Mutating an antibody Fv against a Ner DNA-binding domain

The target was a Ner winged helix-turn-helix DNA-binding domain-containing protein from Gammaproteobacteria, possibly just one domain of it. Its site was a lysine-rich patch of helix and flanking loops.

Target sequence: MNHDQIKKALHDKGLTFTALAKASGKKYQTLTACSMRKVTSKPCALIIAAGLGMDVNEVFPDVEQYKSKSRKELTTGSLDKAKAALKKANLEVAVA

Starting Fv: VH: QVQLKESGPDLVQPSQTLSLTCTVSGFSLTSYAVHWVRQPPGKGLEWVGTLYMRGKTHYNSALKSRLSISRDTSKNQVFLKLSSLETEDTAMYYCTRSFLGDDGPTAMEYWGQGTSVTVSS VL: DIQMTQTTSSLSASLGDRVTFSCRASQDIKKNLNWYQQKPDGTVKLLIFYSDALISGVPSRFSGSGSGTDYSLTIANLEQEDFATYFCQQDDSYVITFGSGTKLEIK

Structure prediction before any mutation:
């Protein structure tokens, strides 16, 4: 997915990069730079993918560094953290 | 395709005003900030000032009283004026484009090749 | 103004080594810390944005870390092209400051 597709797909789910930044503790600019392929950051890529409800390799098929050789190579803590942050963001959006 | 090129005099005298031009291509001055950075011979990098995409400027505190940064958006040019020159202003001068197109402080992604300025009597 | 301190002016290392560069801010800069490489010819390249995000096209042997006042750049498996000077720079303030730089020299 390109940056515009990611932005639109997040918006269709009631999310923004600002909401993801708030929920995850990441800087808004780092998330947008990751989406634009200006930086490589696996934590940021996982946060974006979790917000979309997609696998990171589906969102970022062009980035070799995000490809996993096995599920055991992924840190469960990082993925769980991303999912928890997005769940909190969805609750905050729904209350507003 | 993003390019920045510095131009100006290579030798100036103390008490004169330095005038440098940064000519840019591949981006709009209304879309990205431009920084001026200098490096005295054998020393580190020193931020001089920034012109932001909405036209606001921020300057190095030690240079602020002698410094003016401006632009001509239609000519794709950014200007540096540093008055009351001292020998300590001898440096390589670079102009750079910001990493991201926002008005906040940011990193410097594209760098010009630099122009050498010597302040000597 | 925020002072950026790189206490080590030079490091010596061999090809294949792992090196770590240190940078300290005079106050909490909230990970607003960038790393640059300057080659001997004067060419400057942005390596790391926001403490730990790797700029596209920079080799994966480069990594950044840190928060608060203490930041690090690490190069694993040093290559010939990595012998250069490394600068940290904060962008937490509109008054931007650089560290004094650390030169990496071949042993």
């Amino acid at each position: 997915m390109n940056h515009d597709q990611i932005k639109k797909a997040l918006h269709d789910k009631g999310l923004t990069f600002t909401a993801l930044a708030k929920a995850s503790g990441k800087k808004y600019q780092t998330l947008t730079a990751c989406s634009m392929r200006k930086v490589t950051s696996k934590p940021c890529a996982l946060i974006i993918a979790a917000g979309l409800g997609m696998d990171v390799n589906e969102v970022f098929p062009d980035v070799e560094q995000y490809k996993s050789k096995s599920r055991k190579e992924l840190t469960t803590g990082s993925l769980d953290k991303a999912k928890a942050a997005l769940k909190k963001a969805n609750l905050e959006v729904a209350v507003a | 395709q993003v390019q920045l090129k510095e131009s100006g005099p290579d030798l100036v005298q103390p008490s004169q005003t330095l005038s440098l031009t940064c000519t840019v291509s591949g981006f709009s001055l209304t879309s990205y900030a431009v920084h001026w950075v200098r490096q005295p011979p054998g020393k580190g990098l020193e931020w001089v000032g920034t012109l932001y995409m909405r036209g606001k400027t921020h300057y190095n505190s030690a240079l602020k009283s002698r410094l003016s940064i401006s632009r001509d958006t239609s000519k794709n040019q950014v200007f540096l004026k540093l008055s009351s020159l001292e020998t300590e202003d001898t440096a390589m001068y670079y102009c750079t484009r910001s990493f991201l197109g926002d008005d906040g402080p940011t990193a410097m992604e594209y760098w010009g090749q630099g122009t050498s300025v010597t302040v000597s009597s | 103004d925020i002072q950026m301190t790189q206490t080590t002016s030079s490091l010596s290392a061999s090809l294949g080594d792992r090196v770590t560069f240190s940078c300290r801010a005079s106050q909490d800069i909230k990970k607003n810390l960038n790393w640059y490489q300057q080659k001997p010819d004067g060419t400057v390249k942005l390596l790391i944005f926001y403490s730990d995000a790797l700029i596209s096209g920079v080799p994966s042997r480069f990594s950044g870390s840190g928060s608060g006042t203490d930041y690090s750049l690490t190069i694993a498996n040093l290559e010939q092209e990595d012998f250069a000077t490394y600068f940290c720079q904060q962008d937490d303030s509109y008054v931007i400051t650089f560290g004094s730089g650390t030169k990496l020299e071949i042993k």

All structures and binding outcomes here came from computation, not experiment. Numbering runs sequentially along each chain. Antibody residues carry a VH or VL label, and unlabelled residues are the target's.

Initially, CDR-H3 met Gln29, Ala33, Lys38 and Val39, while CDR-L2 stretched from Lys27 to Thr40. Each round was compared with the baseline, the best design so far, and its mutations were carried forward only where stated.

1. VH Leu100Asp made predicted binding much weaker. This CDR-H3 residue lay against Gln29 before and after, so the contacts did not explain the drop. A plausible cause was the cost of partly burying a carboxylate without a positive partner.

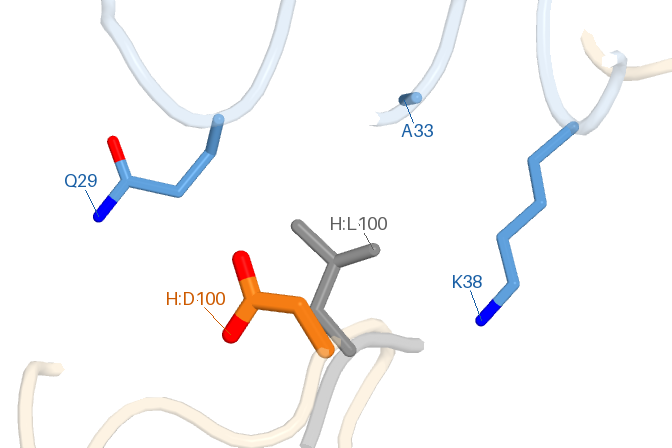
VH Leu100Asp near Gln29, Ala33 and Lys38, with the old side chain gray, the new one orange and target residues blue. Here and below, any dashes link polar atoms that lie close in one sampled model; some don't hold up in repeat predictions, and the text doesn't count them.

2. VH Leu100Ile with VL Tyr50Arg, Asp52Ala and Ile55Leu also gave far weaker predicted binding. In CDR-L2, VL Arg50 hydrogen-bonded to Gln29 but gave up the tyrosine's packing on Lys27. Hydrogen bonds from VL Asn32 to Lys27 and VL Ser56 to the Arg37 backbone disappeared. No single mutation could be blamed.

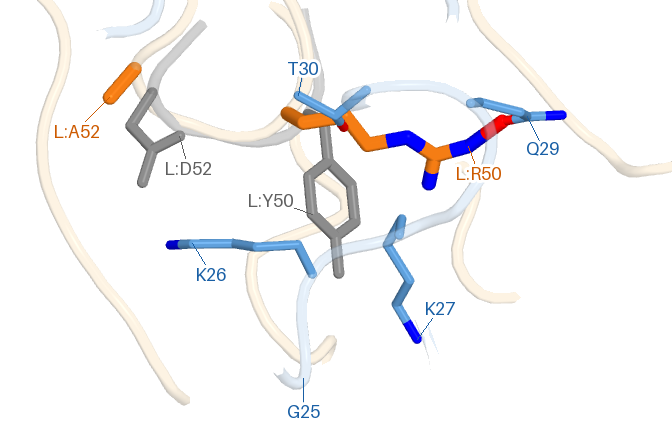
VL Tyr50Arg and Asp52Ala near Lys26, Lys27, Gln29 and Thr30.

3. With VL Phe49Leu and Tyr50Phe, predicted binding was weaker. VL Phe50 kept the packing on Lys27 and Thr30 and reached Lys26, and VL Asp91 gained a salt bridge to Lys27. At framework position VL 49, however, leucine lost the ring's packing on Gln29 and Thr30, which may have outweighed those gains.

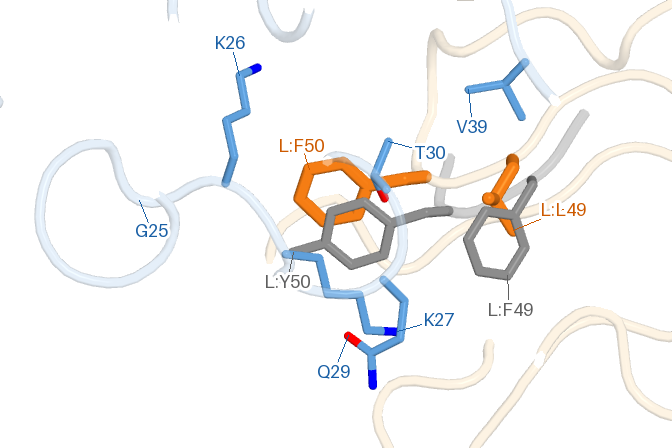
VL Phe49Leu and Tyr50Phe near Lys27, Gln29, Thr30 and Val39.

4. VH Arg97Gln and Phe99Val sharply weakened predicted binding. The glutamine removed a positive charge from beside Lys38, ordinarily a welcome change. But valine only grazed Lys38, where phenylalanine had bonded to it through the backbone and covered Ala33, Lys38 and Val39. The short, branched side chain probably left that surface underfilled.

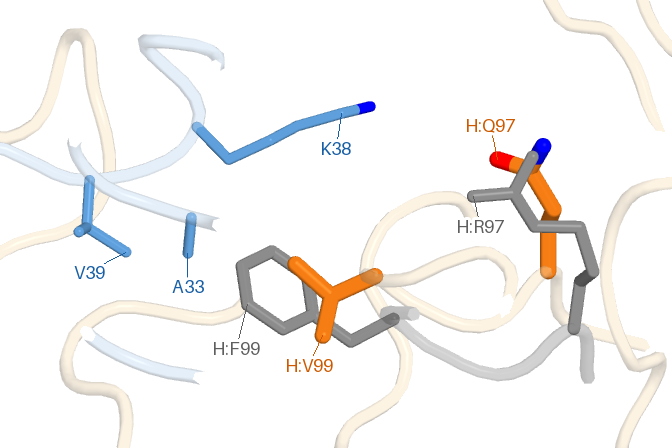
VH Arg97Gln and Phe99Val near Ala33, Lys38 and Val39.

5. VH Arg97Tyr and Glu109His with VL Tyr50Asp and Ser56Gln left predicted binding about the same. VL Asp50 formed a salt bridge with Lys26 and a hydrogen bond with Thr30, and VL Asp91 paired with Lys27. Meanwhile, VH 109 lost its salt bridge to Lys38, and VH Phe99 lost Ala33, Val39 and its backbone bond. Gains and losses may have cancelled.

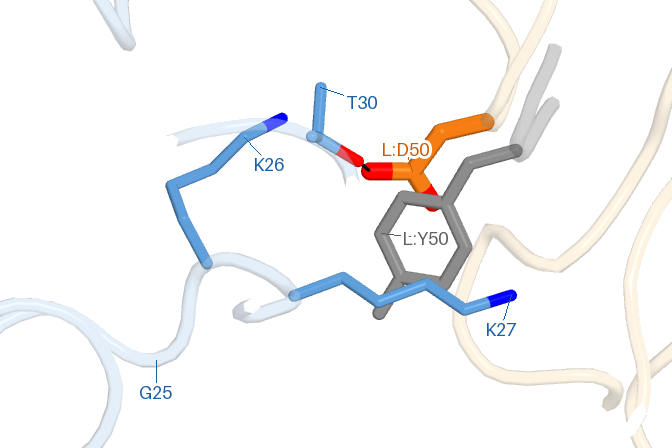
VL Tyr50Asp near Lys26, Lys27 and Thr30.

6. VL Tyr50Gln strengthened predicted binding and entered the baseline. Glutamine only brushed Lys27 and Thr30, where tyrosine had packed, while neighbouring VL Phe49 gained contact with Val39. Perhaps removing the bulky ring let that neighbour settle better, showing how lighter contact at one position need not harm the whole.

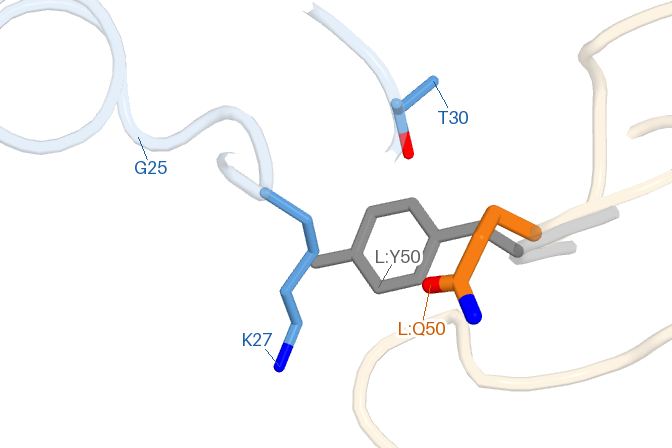
VL Tyr50Gln near Gly25, Lys27 and Thr30.

7. After VL Gln50Tyr and Ile55Leu, predicted binding was far weaker. The restored tyrosine packed on Lys27 and Thr30 again, and VL Phe49 traded Val39 for Lys27. VL Leu55 now pressed on Val39, which isoleucine had hardly touched. Undoing the previous gain probably mattered, and the reshaped side chain at VL 55 may have added to the cost.

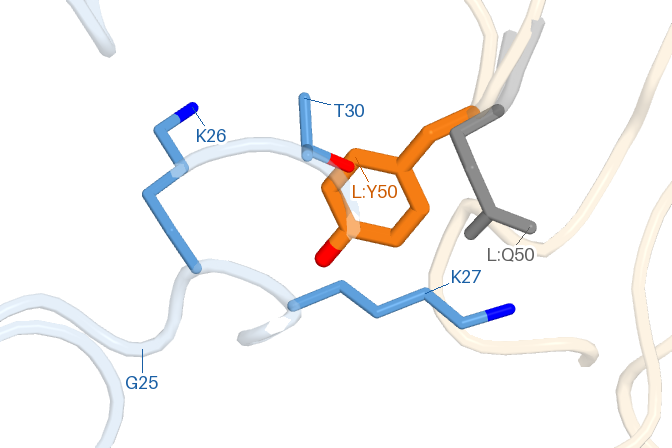
VL Gln50Tyr near Lys26, Lys27 and Thr30.

8. VH Phe99Trp, Asp102Tyr and Glu109Gln with VL Asn32Glu led to much weaker predicted binding. VL Glu32 made a salt bridge with Lys27, but CDR-H3 lost its polar anchors. Tryptophan dropped Ala33 and the backbone bond to Lys38, tyrosine replaced a hydrogen bond to Gln29 with packing, and neutral glutamine abandoned the Lys38 salt bridge.

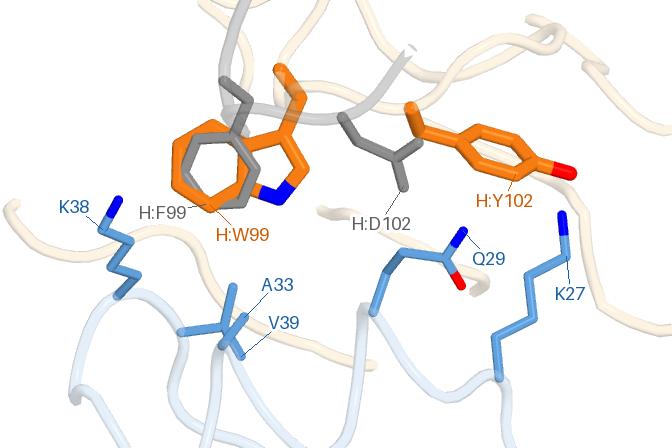
VH Phe99Trp and Asp102Tyr near Gln29, Ala33, Lys38 and Val39.

9. VH Glu109Trp alone weakened predicted binding. Tryptophan found no lasting contact in place of the salt bridge to Lys38, and the backbone bond from VH Phe99 to that lysine vanished too. The glutamate thus seemed both to balance the lysine's charge and to position it against CDR-H3.

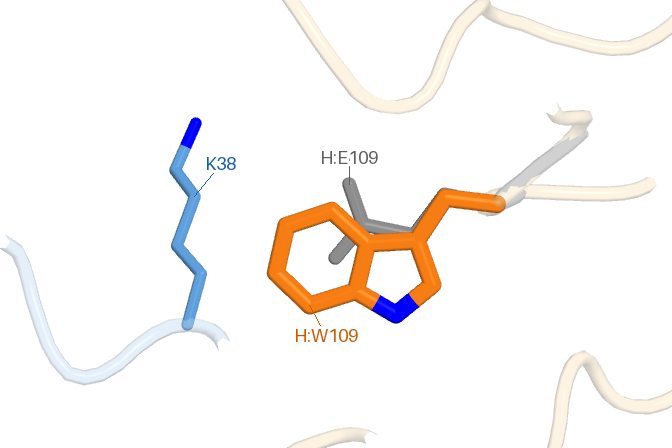
VH Glu109Trp beside Lys38.

10. VH Phe99Met and Gly104Lys with VL Leu54Pro and Asp92Tyr produced stronger predicted binding, and all joined the baseline. Flexible methionine released Ala33 and Val39 but kept the packing and backbone bond at Lys38, and the proline preserved the backbone bond to Thr40. VH Lys104 skimmed Tyr28, while VL Tyr92 stayed clear of the target. Elsewhere, VL Lys30 and Lys31 engaged Lys27, the latter no longer crowding the like-charged Lys26. Credit belonged to the set.

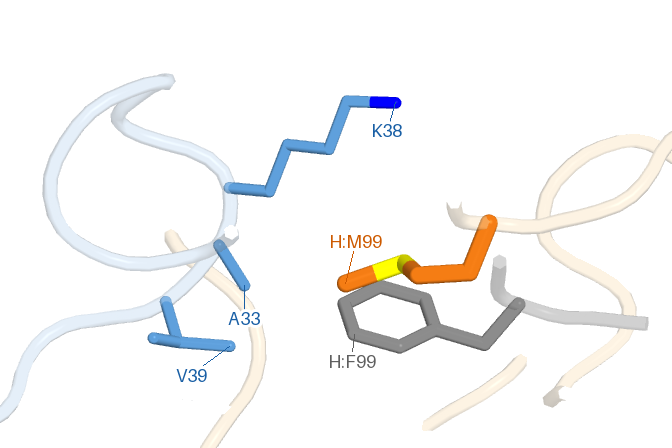
VH Phe99Met near Ala33, Lys38 and Val39.

11. With VL Lys31Glu and Gln50Lys, predicted binding was stronger, and both were carried forward. VL Lys50 retained the glutamine's latest packing on Lys27 and Gln29 and added a hydrogen bond to Gln29. VL Asp52 gained a salt bridge with Lys26, and VL Phe49 packed on Thr30. In CDR-L1, VL Glu31 touched Lys27 only lightly, though its negative charge may have suited the nearby lysines.

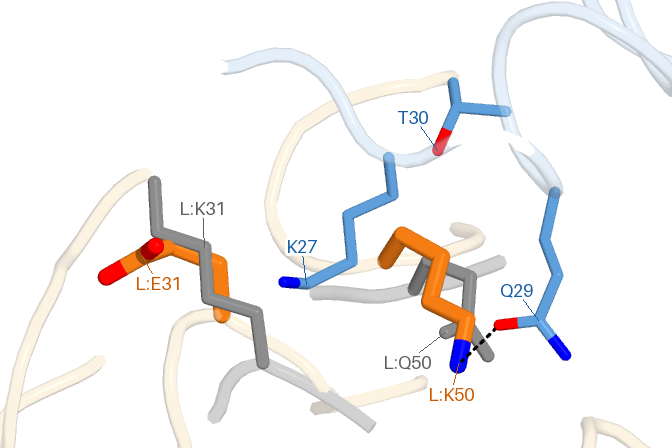
VL Lys31Glu and Gln50Lys near Lys27, Gln29 and Thr30.

12. VH Thr106Gly with VL Phe49Met, Lys50Leu and Ile55Leu left predicted binding far weaker. Leucine at VL 50 still packed but could not hydrogen-bond to Gln29 through its side chain, and VL Met49 lost Thr30. The Lys26 salt bridge and the backbone bond from VH Met99 to Lys38 also broke. Nonpolar packing apparently could not replace these interactions.

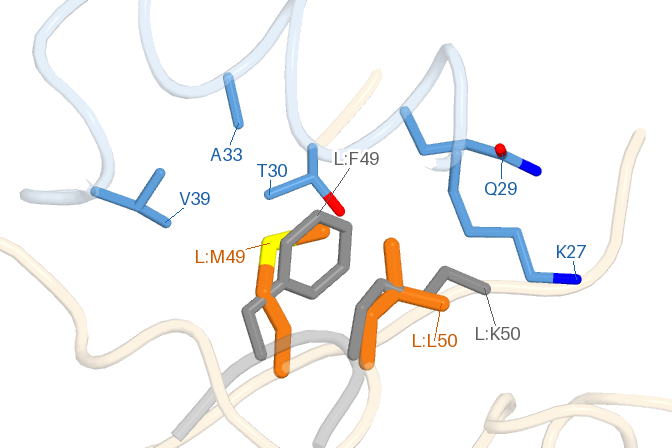
VL Phe49Met and Lys50Leu near Lys27, Gln29, Thr30, Ala33 and Val39.

13. VH Leu100Glu with VL Lys50Phe, Ile55Val and Ser56Thr made predicted binding much weaker. Leucine had by now covered Gln29, Thr32 and Ala33, whereas glutamate scarcely reached that helix face, again suggesting that an acid fitted poorly there. VL Phe50 lacked the hydrogen bond to Gln29, and VL Thr56 missed serine's bond to the Val39 backbone.

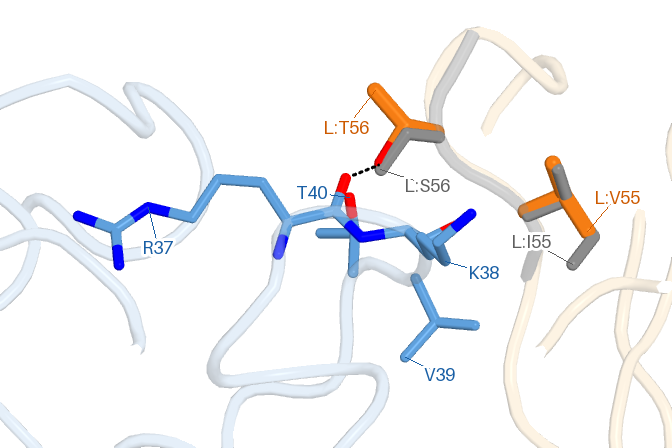
VL Ile55Val and Ser56Thr near Arg37, Lys38, Val39 and Thr40.

14. For VH Arg97Asp and Asp102Thr with VL Phe49Gly and Ile55Val, predicted binding was far weaker. The complex could not be modelled reliably, so new contacts were unknown. In the baseline, VL Phe49 had spanned Gln29, Thr30, Ala33 and Val39, and VH Asp102 had hydrogen-bonded to Tyr28. Stripping away the central ring was one plausible cause.

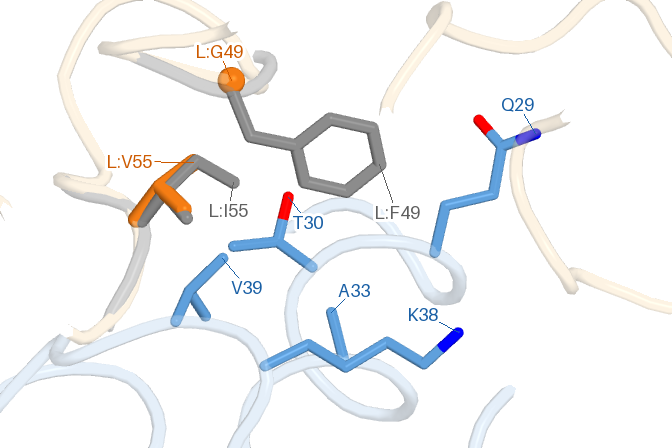
VL Phe49Gly and Ile55Val laid onto the earlier design's pose, near Gln29, Thr30, Ala33, Lys38 and Val39.

15. VH Pro105Lys and VL Asn32Arg greatly weakened predicted binding. VH 105 kept its backbone bond to Gln29, but arginine left the asparagine's place against Lys27. Although VL Glu31 paired with that lysine, VH Met99 and Asp102 lost their bonds to Lys38 and Tyr28. Extra positive charge, or a looser loop without proline, could have been responsible.

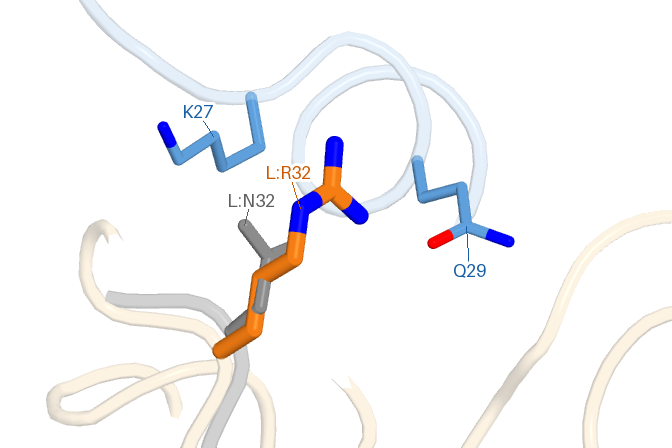
VL Asn32Arg near Lys27 and Gln29.

16. VH Tyr32Leu left predicted binding essentially unchanged. This CDR-H1 tyrosine had only glanced off Met36 and Lys38, and leucine made no persistent contact, suggesting that the position contributed little.

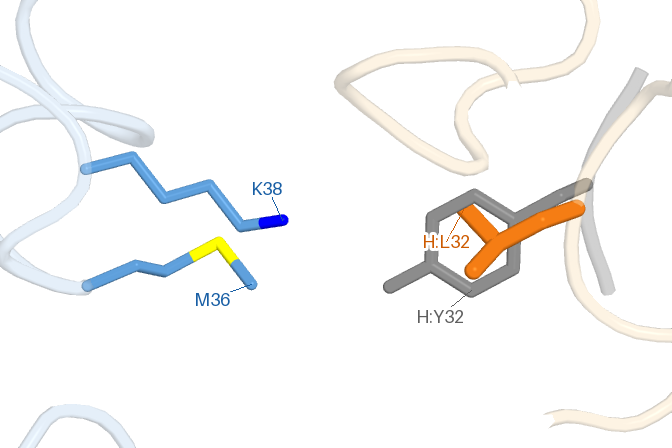
VH Tyr32Leu near Met36 and Lys38.

The best design came from round 11, with a confidently modelled interface and far stronger predicted binding than the starting Fv. It carried VH Phe99Met and Gly104Lys, and VL Lys31Glu, Tyr50Lys, Leu54Pro and Asp92Tyr.

Final Fv: VH: QVQLKESGPDLVQPSQTLSLTCTVSGFSLTSYAVHWVRQPPGKGLEWVGTLYMRGKTHYNSALKSRLSISRDTSKNQVFLKLSSLETEDTAMYYCTRSMLGDDKPTAMEYWGQGTSVTVSS VL: DIQMTQTTSSLSASLGDRVTFSCRASQDIKENLNWYQQKPDGTVKLLIFKSDAPISGVPSRFSGSGSGTDYSLTIANLEQEDFATYFCQQDYSYVITFGSGTKLEIK

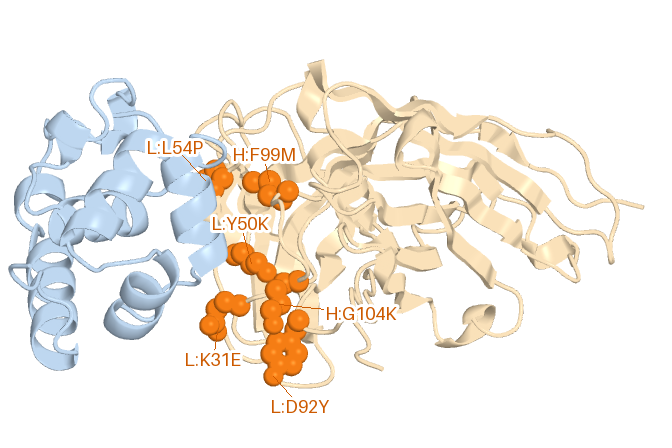
The final complex, with the target pale blue, the Fv pale orange and side chains that differ from the start as orange spheres.

The predictions favored acidic partners for the target's lysines, with VH Glu109 at Lys38 and VL Asp52 at Lys26. Between them, they favored nonpolar cover for the helix from VH Leu100 and aromatic VL Phe49. VH 99 did well with methionine or phenylalanine against Lys38, and VL 50 with a flexible polar side chain, glutamine or lysine. The best design also gripped the Arg37 to Thr40 loop through small VL Ser56 and the VL 54 backbone, and held Tyr28 through VH Asp102.

The predictions disfavored an acid at VH 100 and replacing VH Glu109 with tryptophan. Though tested only alongside other mutations, shrinking VL Phe49, altering VL Ile55 and adding positive charge at VL 32 or VH 105 also accompanied weaker predicted binding. A new salt bridge did not rescue designs that lost their hold on Lys38 or the helix.